Biochemist: The target is integration host factor subunit alpha from a Legionellales bacterium, part of a DNA-bending protein. Its sequence is: MTTLTKADIADRLSQMLSVSRPSAKKFVNEFFDTMVDTLSKCEDLKISGFGSFIIHAKNARPGRNPKSGEPKTIDARKVVIFKPGSKLKDKLKLSKVDIKTVENV

The binder is an antibody Fv, numbered sequentially along each chain, and starts as: VH: EVQLVQSGAEVKKPGESLRISCKGSGYSFTDSYIEWVRQMPGKGLEWMGDINLKSSFTTYSPSFQGHVTISADKSISTAYLQWSSLKASDTAMYYCARRREGDELHFDYWGQGTLVTVSS VL: DIVMTQTPLSLPVTPGEPASISCKSSQSLLDEDDGIDYLTWYLQKPGQSPQLLIYWGSNRASGVPDRFSGSGSGTDFTLKISRVEAEDVGVYYCQNTFMVPDTFGQGTKLEIK

This is the structural model for those sequences.
């Protein structure tokens, strides 16, 4: 199973762009920190050719404790929704990789 | 105590396949990298590439890209270096070494080496 | 690729005397943001695996005697042994850990004369 990390992205950039490992790491960290900062302000984020990150608000609503049956308020919350762009969806449709074949255990 | 234990010496013929191993113990194996280093007889050290054990992502020196495969089995704390078709010029000592994740970037513990001899 | 050049390639030393090994890189190994030189020194004693001596140009690894010191910055680095002992014989390598690929110098063989 291969699971890409920020460290791996930085290593790839260091090699592909002939930049130092510390500089690549700083760039990747700053890139994703900027994304977090934008989303934390409840602002949407679009990455052309990749997809969009959209903030949805979920309202507080009545509910029940599933074990006790007592009334319980389900609190309002914010969620981030990722919507893949068309190029990403198309690449997934054309992929010949079996998910079980890609995963390592 | 941190240890890296490599598989034993190999004598092979050109064209044969080979996989050698490096088993780590005494530390969190998946929070590190395993580096592979070649030392040809009477020569210096050459970095071959590494594997990020958290992600299984590999990076290769251009000199070795396409000639060897680096992989790991996390369930037994073991990294591998593999050839699909050995050449006589692959005769060398092969070391594995640990690099911790983080900013230090040096190889702090080394295996004992695996001698690979490829001759007709 | 960063080329690491060591001098001398062979270094005969009288026991008790100092030794100095030069390592020059084709590009600076200094990261100006953190102030660190990403240069590592290893010793490979006869018949043994390499072992870490110095990292970040001047930091001694755990268990390394204080007679070993690293200095220099940027492209010029020096490993010094203040008083050579018989156990110090072997081949010393510098390594670039700043940029992929992590290239090594050619090695400096330290011998007792």
């Amino acid at each position: 199973m291969t699971t890409l990390t920020k460290a791996d992205i930085a290593d790839r950039l260091s090699q592909m762009l002939s930049v130092s490992r510390p500089s690549a790491k700083k760039f990747v960290n700053e890139f994703f920190d900027t994304m977090v900062d934008t989303l934390s302000k409840c602002e949407d984020l679009k990455i052309s050719g990749f997809g969009s990150f959209i903030i949805h608000a979920k309202n507080a609503r009545p509910g029940r404790n599933p074990k006790s049956g007592e009334p319980k308020t389900i609190d309002a919350r914010k969620v981030v929704i990722f919507k893949p762009g068309s190029k990403l969806k198309d690449k997934l449709k054309l992929s010949k990789v079996d998910i079980k074949t890609v995963e390592n255990v | 105590e941190v240890q890296l234990v490599q598989s034993g010496a190999e004598v092979k013929k050109p064209g044969e396949s080979l996989r050698i191993s490096c088993k780590g113990s005494g530390y969190s194996f998946t929070d590190s990298y395993i580096e592979w280093v070649r030392q040809m007889p009477g020569k210096g050290l050459e970095w071959m590439g590494d594997i990020n054990l958290k992600s299984s992502f590999t990076t290769y020196s251009p000199s070795f890209q396409g000639h060897v495969t680096i992989s790991a089995d996390k369930s037994i704390s073991t990294a591998y270096l593999q050839w699909s078709s050995l050449k006589a010029s692959d005769t060398a000592m092969y070391y594995c070494a640990r690099r911790r994740e983080g900013d230090e970037l040096h190889f702090d513990y080394w295996g004992q080496g695996t001698l690979v001899t490829v001759s007709s | 690729d960063i080329v690491m050049t060591q001098t001398p390639l062979s270094l005969p030393v009288t026991p008790g005397e100092p030794a100095s090994i030069s390592c020059k890189s084709s590009q600076s190994l200094l990261d100006e943001d953190d102030g660190i030189d990403y240069l590592t020194w290893y010793l490979q004693k006869p018949g043994q695996s390499p072992q870490l001596l110095i990292y970040w140009g001047s930091n001694r690894a755990s268990g390394v005697p204080d007679r070993f010191s690293g200095s220099g910055s940027g492209t010029d680095f020096t490993l010094k042994i203040s008083r050579v002992e018989a156990e110090d014989v072997g081949v010393y390598y510098c390594q670039n850990t700043f940029m992929v690929p992590d290239t090594f110098g050619q090695g400096t063989k330290l011998e007792i004369k």

Where is the site?

Structural biologist: It covers the target's N-terminal loop, Met1 to Thr5, and two helical stretches with their connecting loop, from Ala7 to Lys26. All structures and binding outcomes here are computed predictions, not measurements.

Biochemist: What does the first trial, heavy S55N, do?

Structural biologist: Predicted affinity falls sharply. In CDR-H2, heavy Ser55 hydrogen-bonds to target Asp8 and pairs backbones with target Thr3. With asparagine, no reliable complex emerges; the longer side chain may not fit.

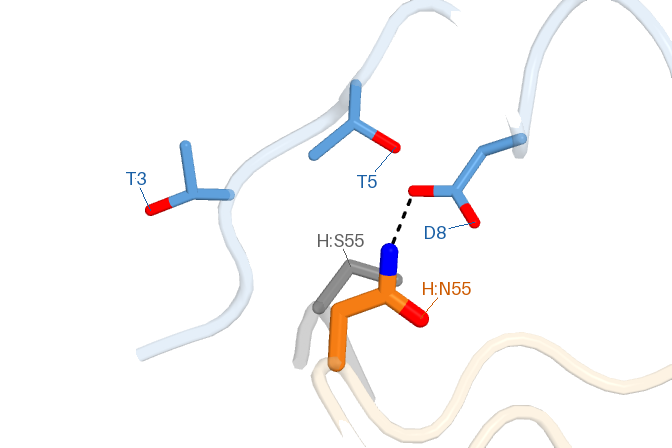
Heavy S55N near target Thr3, Thr5 and Asp8, with the old side chain gray, the new one orange and target residues blue. Throughout, dashed lines are the polar contacts of just the one model drawn; the text goes by what most predictions agree on, which may be fewer bonds.

Biochemist: And heavy S56N/F57Y with light D33Y?

Structural biologist: Predicted affinity rises, making this the baseline. Heavy Ser56 only grazes the target, whereas Asn56 hydrogen-bonds to target Met1's backbone. Heavy Tyr57 keeps phenylalanine's contacts with target Leu4 and Asp8 but loses Arg12. In CDR-L1, light Tyr33 rests against target Lys26, replacing a salt bridge. Heavy Tyr33 also gains a hydrogen bond to target Asp11. No single mutation can take the credit.

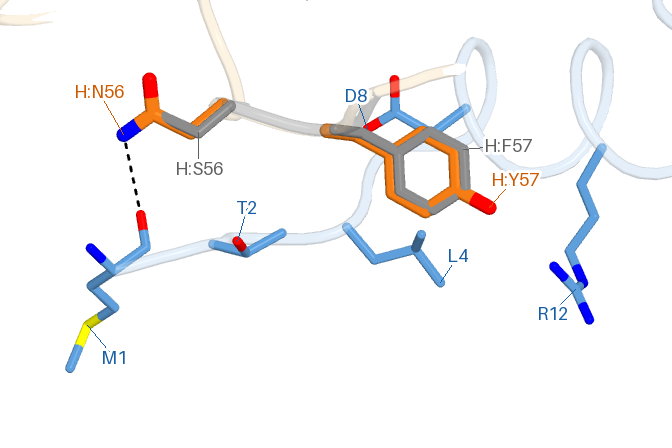
Heavy S56N/F57Y beside target Met1, Leu4, Asp8 and Arg12.

Biochemist: What about heavy Y57R/L105Y with light V100N?

Structural biologist: The modelled interaction gets much weaker. Both heavy positions keep their partners, but light Asn100 only skims target Ser14 and Arg21, whereas valine sits against Gln15 and Arg21. That lost packing may contribute.

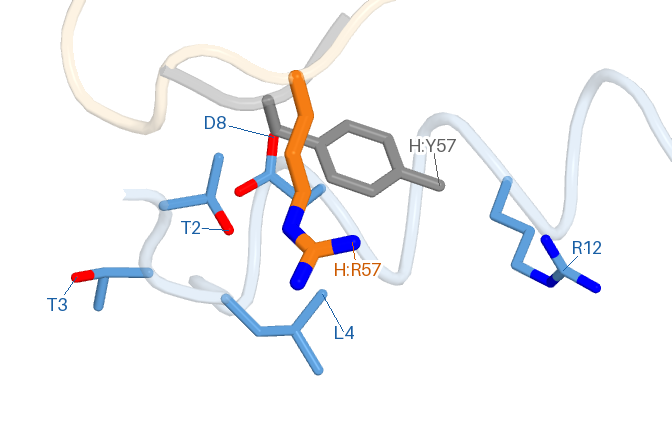
Heavy Y57R near target Leu4, Asp8 and Arg12.

Biochemist: And heavy L105Y alone?

Structural biologist: Predicted affinity rises, and the mutation joins the baseline. Like leucine, this CDR-H3 tyrosine lies against target Arg21, and its ring may suit arginine's flat, charged end better. Light Val100 gains packing and a backbone hydrogen bond with target Ser14, while heavy Tyr33 loses its bond to target Asp11. The previous loss therefore probably involves the other mutations.

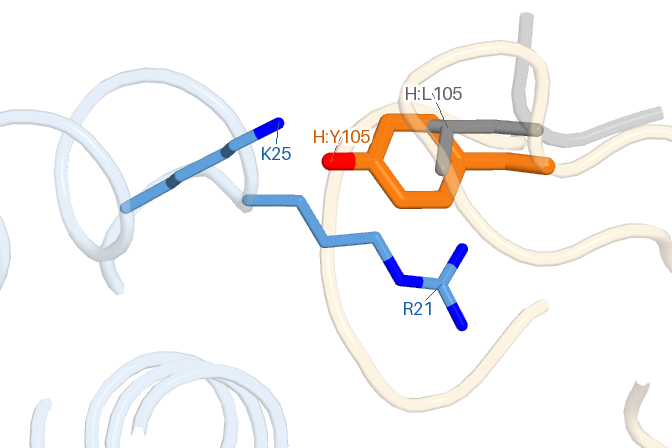
Heavy L105Y beside target Arg21 and Lys25.

Biochemist: How does heavy Y33F/Y57D with light Y38T fare?

Structural biologist: Predicted affinity falls steeply, with no dependable placement. In the baseline, heavy Tyr33 brushes target Ala7 and Asp11, and light Tyr38 covers target Pro22. Heavy Asp57 would put a negative charge beside target Asp8, so repulsion is one possible cause.

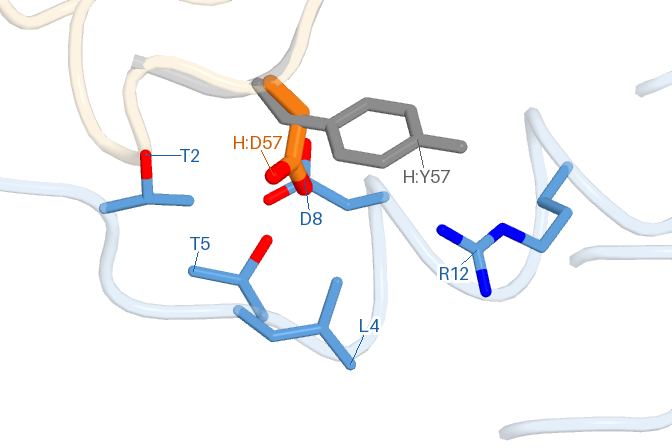
Heavy Y57D laid onto the baseline pose, near target Leu4, Asp8 and Arg12.

Biochemist: What of heavy Y105D with light F98N/M99S?

Structural biologist: The modelled interaction gets far weaker, and its geometry is uncertain. Heavy Tyr105 and the CDR-L3 pair, light Phe98 and Met99, together cover target Ser18 through Pro22. Smaller polar replacements plausibly give up that packing.

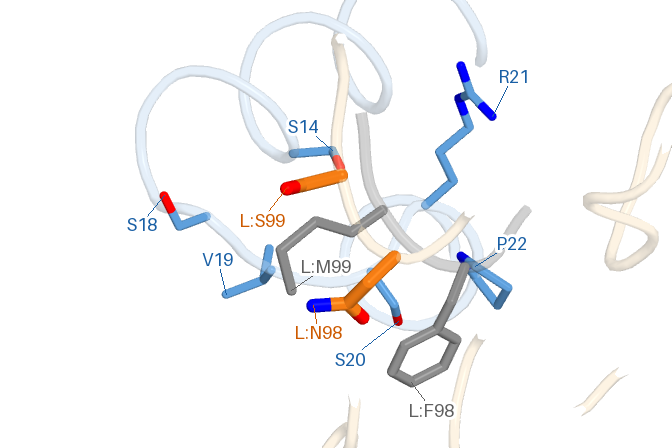
Light F98N/M99S along target Ser18 through Pro22.

Biochemist: And heavy Y33I with light D31N/Y33L?

Structural biologist: There is a large fall in predicted affinity. Light Asp31 and Tyr33 ordinarily meet target Pro22 and Lys26, while heavy Tyr33 is peripheral. Without a trustworthy structure for the variant, the contacts cannot identify the cause.

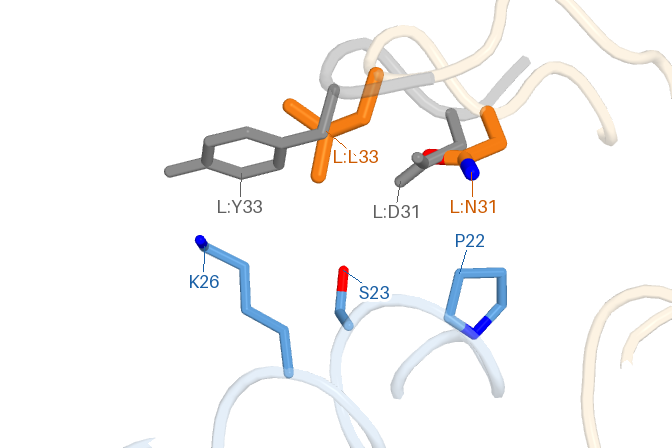
Light D31N/Y33L near target Pro22, Ser23 and Lys26.

Biochemist: What does light Y33H do?

Structural biologist: Predicted affinity holds about level, so the baseline stays. The smaller ring scarcely reaches target Lys26, while heavy Arg99 gains a salt bridge to target Asp11, perhaps compensating.

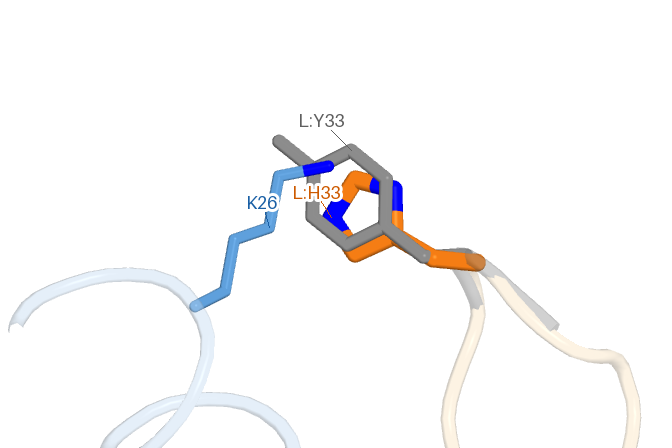
Light Y33H beside target Lys26.

Biochemist: And light M99Y?

Structural biologist: The modelled interaction is essentially unchanged, and methionine stays. Either side chain lies along target Ser18, Val19 and Ser20, suggesting room for a ring, although light Val100 loses its contacts with target Ser14.

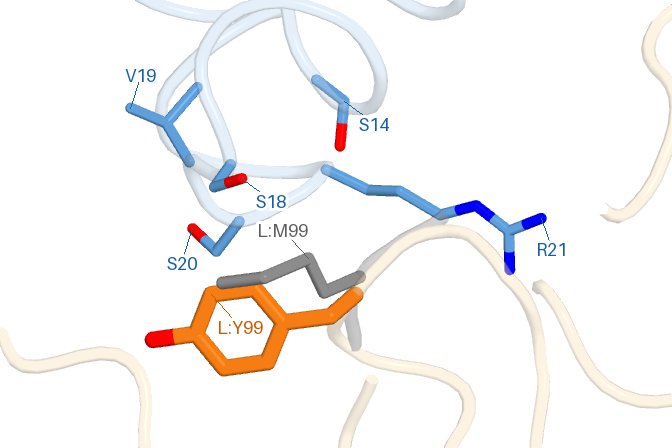
Light M99Y near target Ser14, Ser18, Val19 and Ser20.

Biochemist: How about heavy S55L/Y57R with light F98R?

Structural biologist: Predicted affinity falls a long way, leaving no credible arrangement. Leucine cannot make heavy Ser55's side-chain hydrogen bond to target Asp8, and light Arg98 would replace a packing ring with positive charge near target Arg21. Either could matter, as could losing the heavy Tyr57 ring.

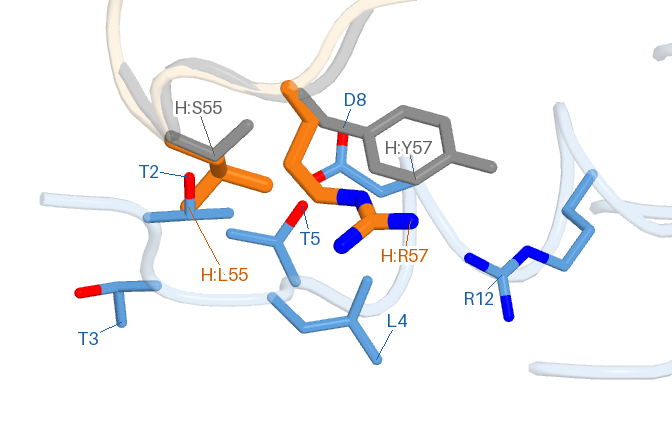
Heavy S55L/Y57R laid onto the baseline pose, near target Thr3, Leu4, Asp8 and Arg12.

Biochemist: What happens with heavy N52Y/N56S and light Y33D?

Structural biologist: The modelled interaction gets weaker. Heavy Tyr52 contacts target Ala7 in place of asparagine's hydrogen bond to Asp8, and heavy Ser56 gives up the bond to target Met1. Light Asp33 restores the salt bridge with target Lys26, apparently without making up the difference.

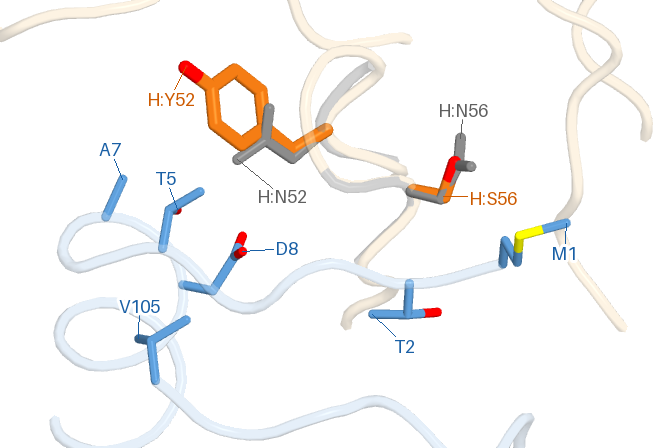
Heavy N52Y/N56S near target Met1, Thr2, Ala7 and Asp8.

Biochemist: And heavy Y105V?

Structural biologist: Predicted affinity falls. Valine makes no steady target contact and is probably too short to reach Arg21. Light Val100 also lets go of target Ser14, though heavy Tyr33 regains its bond to target Asp11.

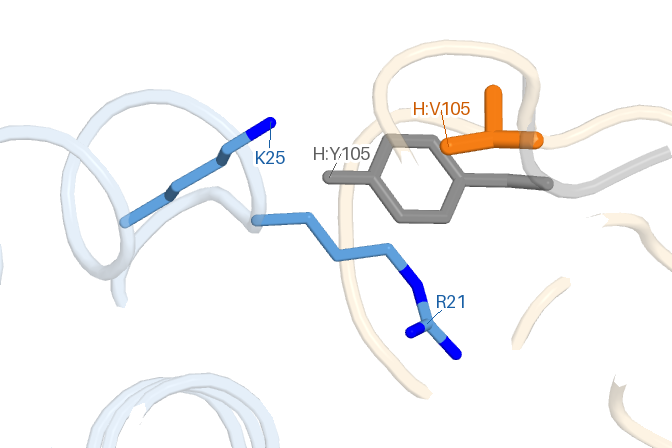
Heavy Y105V with target Arg21 and Lys25.

Biochemist: What about heavy Y105F?

Structural biologist: The modelled interaction gets weaker, so tyrosine stays. Phenylalanine still meets target Arg21 and adds Pro22, while light Val100 loses its packing against target Ser14. The hydroxyl seems to matter, but the contacts do not show why.

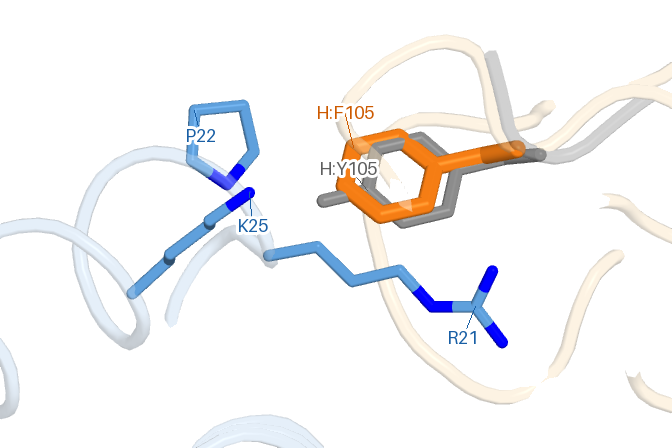
Heavy Y105F beside target Arg21, Pro22 and Lys25.

Biochemist: And heavy Y105F with light Y33L/V100Y?

Structural biologist: Predicted affinity hardly moves, and the baseline stands. Heavy Phe105 again meets target Arg21 and Pro22, and light Leu33 keeps contact with target Lys26. Light Tyr100 trades the backbone bond with target Ser14 for hydrogen bonds to Asp11 and Arg21. Elsewhere, new polar contacts reach target Asp11, Lys25 and Lys26. Together, these may offset phenylalanine's cost.

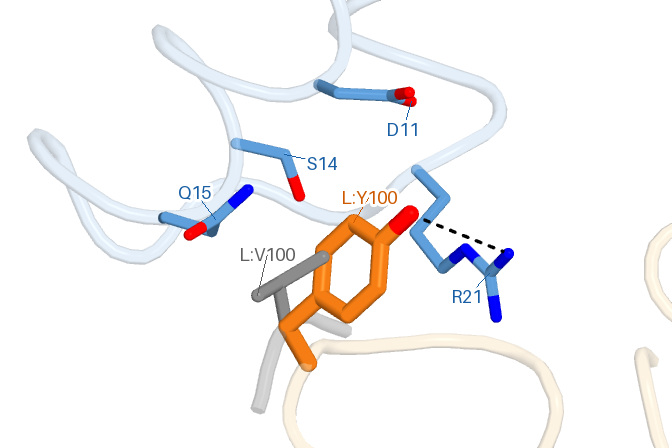
Light V100Y among target Asp11, Ser14, Gln15 and Arg21.

Biochemist: What does heavy Y33V/S55G/Y105L do?

Structural biologist: Predicted affinity falls heavily, and the binder cannot be placed with confidence. Glycine removes the hydroxyl facing target Asp8, leucine undoes the earlier gain beside target Arg21, and valine removes a peripheral ring. Their shares cannot be separated.

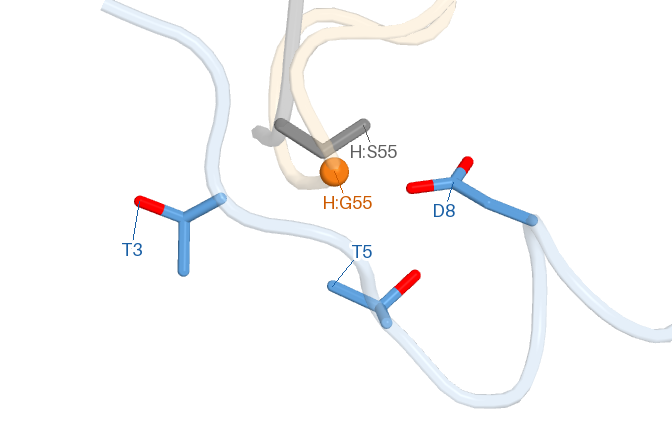
Heavy S55G laid onto the baseline pose, near target Thr3, Thr5 and Asp8.

Biochemist: And light Y38D?

Structural biologist: The modelled interaction gets much weaker. Aspartate hardly reaches target Pro22, whose nonpolar ring probably suits tyrosine better. The binder shifts, gaining contacts with target Asp11, Gln15 and Met16 but losing the hydrogen bonds that heavy Asn52 and Ser55 make around target Thr3 and Asp8.

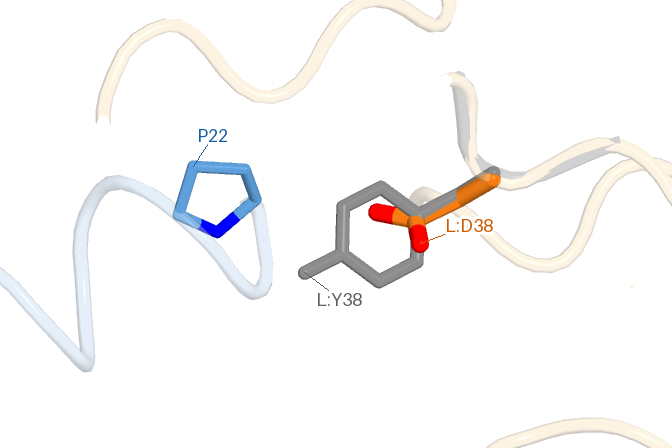
Light Y38D near target Pro22, with the old binder laid onto the new pose.

Biochemist: How does light P101N fare?

Structural biologist: Predicted affinity rises, giving a new baseline. Neither residue makes steady target contact. Neighbouring light Val100 gains target Asp11, while light Met99 loses target Ser20. Removing proline may let CDR-L3 settle differently, but the contacts offer no clear explanation.

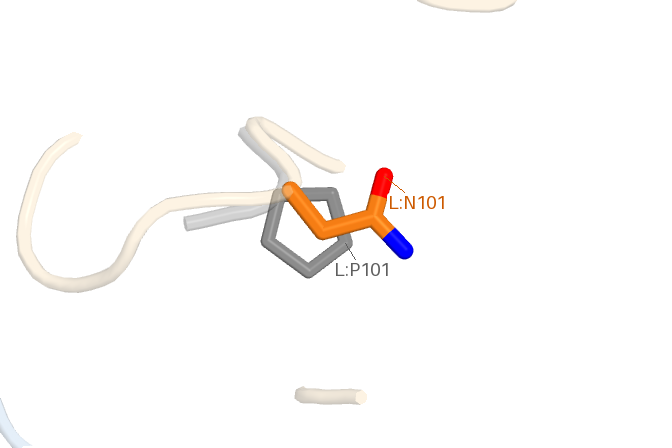
Light P101N, with no target residue close enough to draw.

Biochemist: And light Y38G?

Structural biologist: Predicted affinity falls. Glycine loses tyrosine's contact with target Pro22. Heavy Tyr105 now reaches that proline, heavy Arg99 forms a salt bridge with target Asp11, and light Met99 regains target Ser20, but these apparently cannot replace the ring.

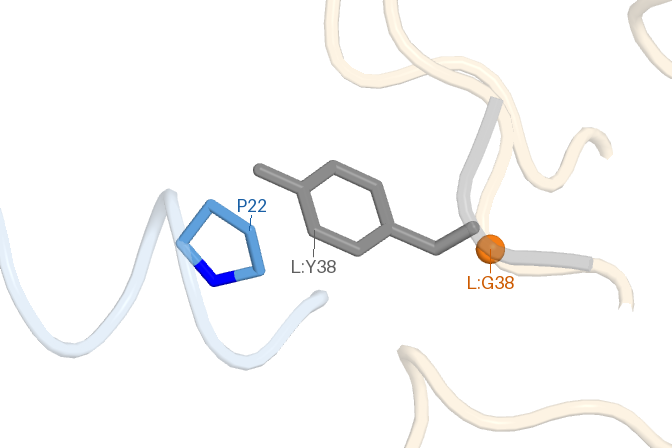
Light Y38G near target Pro22.

Biochemist: Which design is best overall?

Structural biologist: The one carrying heavy S56N/F57Y/L105Y and light D33Y/P101N. Its predicted affinity is far above the starting design's, though the modelled interface is only moderately confident. Its sequence is: VH: EVQLVQSGAEVKKPGESLRISCKGSGYSFTDSYIEWVRQMPGKGLEWMGDINLKSNYTTYSPSFQGHVTISADKSISTAYLQWSSLKASDTAMYYCARRREGDEYHFDYWGQGTLVTVSS VL: DIVMTQTPLSLPVTPGEPASISCKSSQSLLDEYDGIDYLTWYLQKPGQSPQLLIYWGSNRASGVPDRFSGSGSGTDFTLKISRVEAEDVGVYYCQNTFMVNDTFGQGTKLEIK

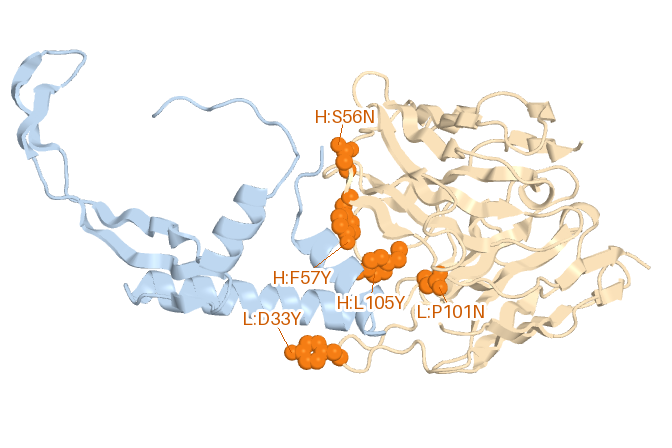
The final complex, with the target pale blue, the binder pale orange and the changed side chains as orange spheres.

Biochemist: So what does this target want from a binder?

Structural biologist: The predictions favor holding two patches. Around target Met1 to Asp8, they favor compact hydrogen-bonding residues, especially heavy Ser55. Heavy Asn52, Asn56 and the Tyr57 ring accompany it, though their support comes only from combined mutations.

Around target Arg21 and Pro22, they favor tyrosines at heavy 105 and light 38, alongside packing from light Phe98 and Val100. Light Asp102 and heavy Asp103 form salt bridges with target Arg21 and Lys25, respectively, but are untested. Asparagine is preferred to proline at light 101, while light 33 tolerates histidine and light 99 tyrosine.

The predictions argue against replacing heavy Ser55, shrinking heavy Tyr105 or merely removing its hydroxyl, and taking the ring from light 38, particularly in exchange for a negative charge.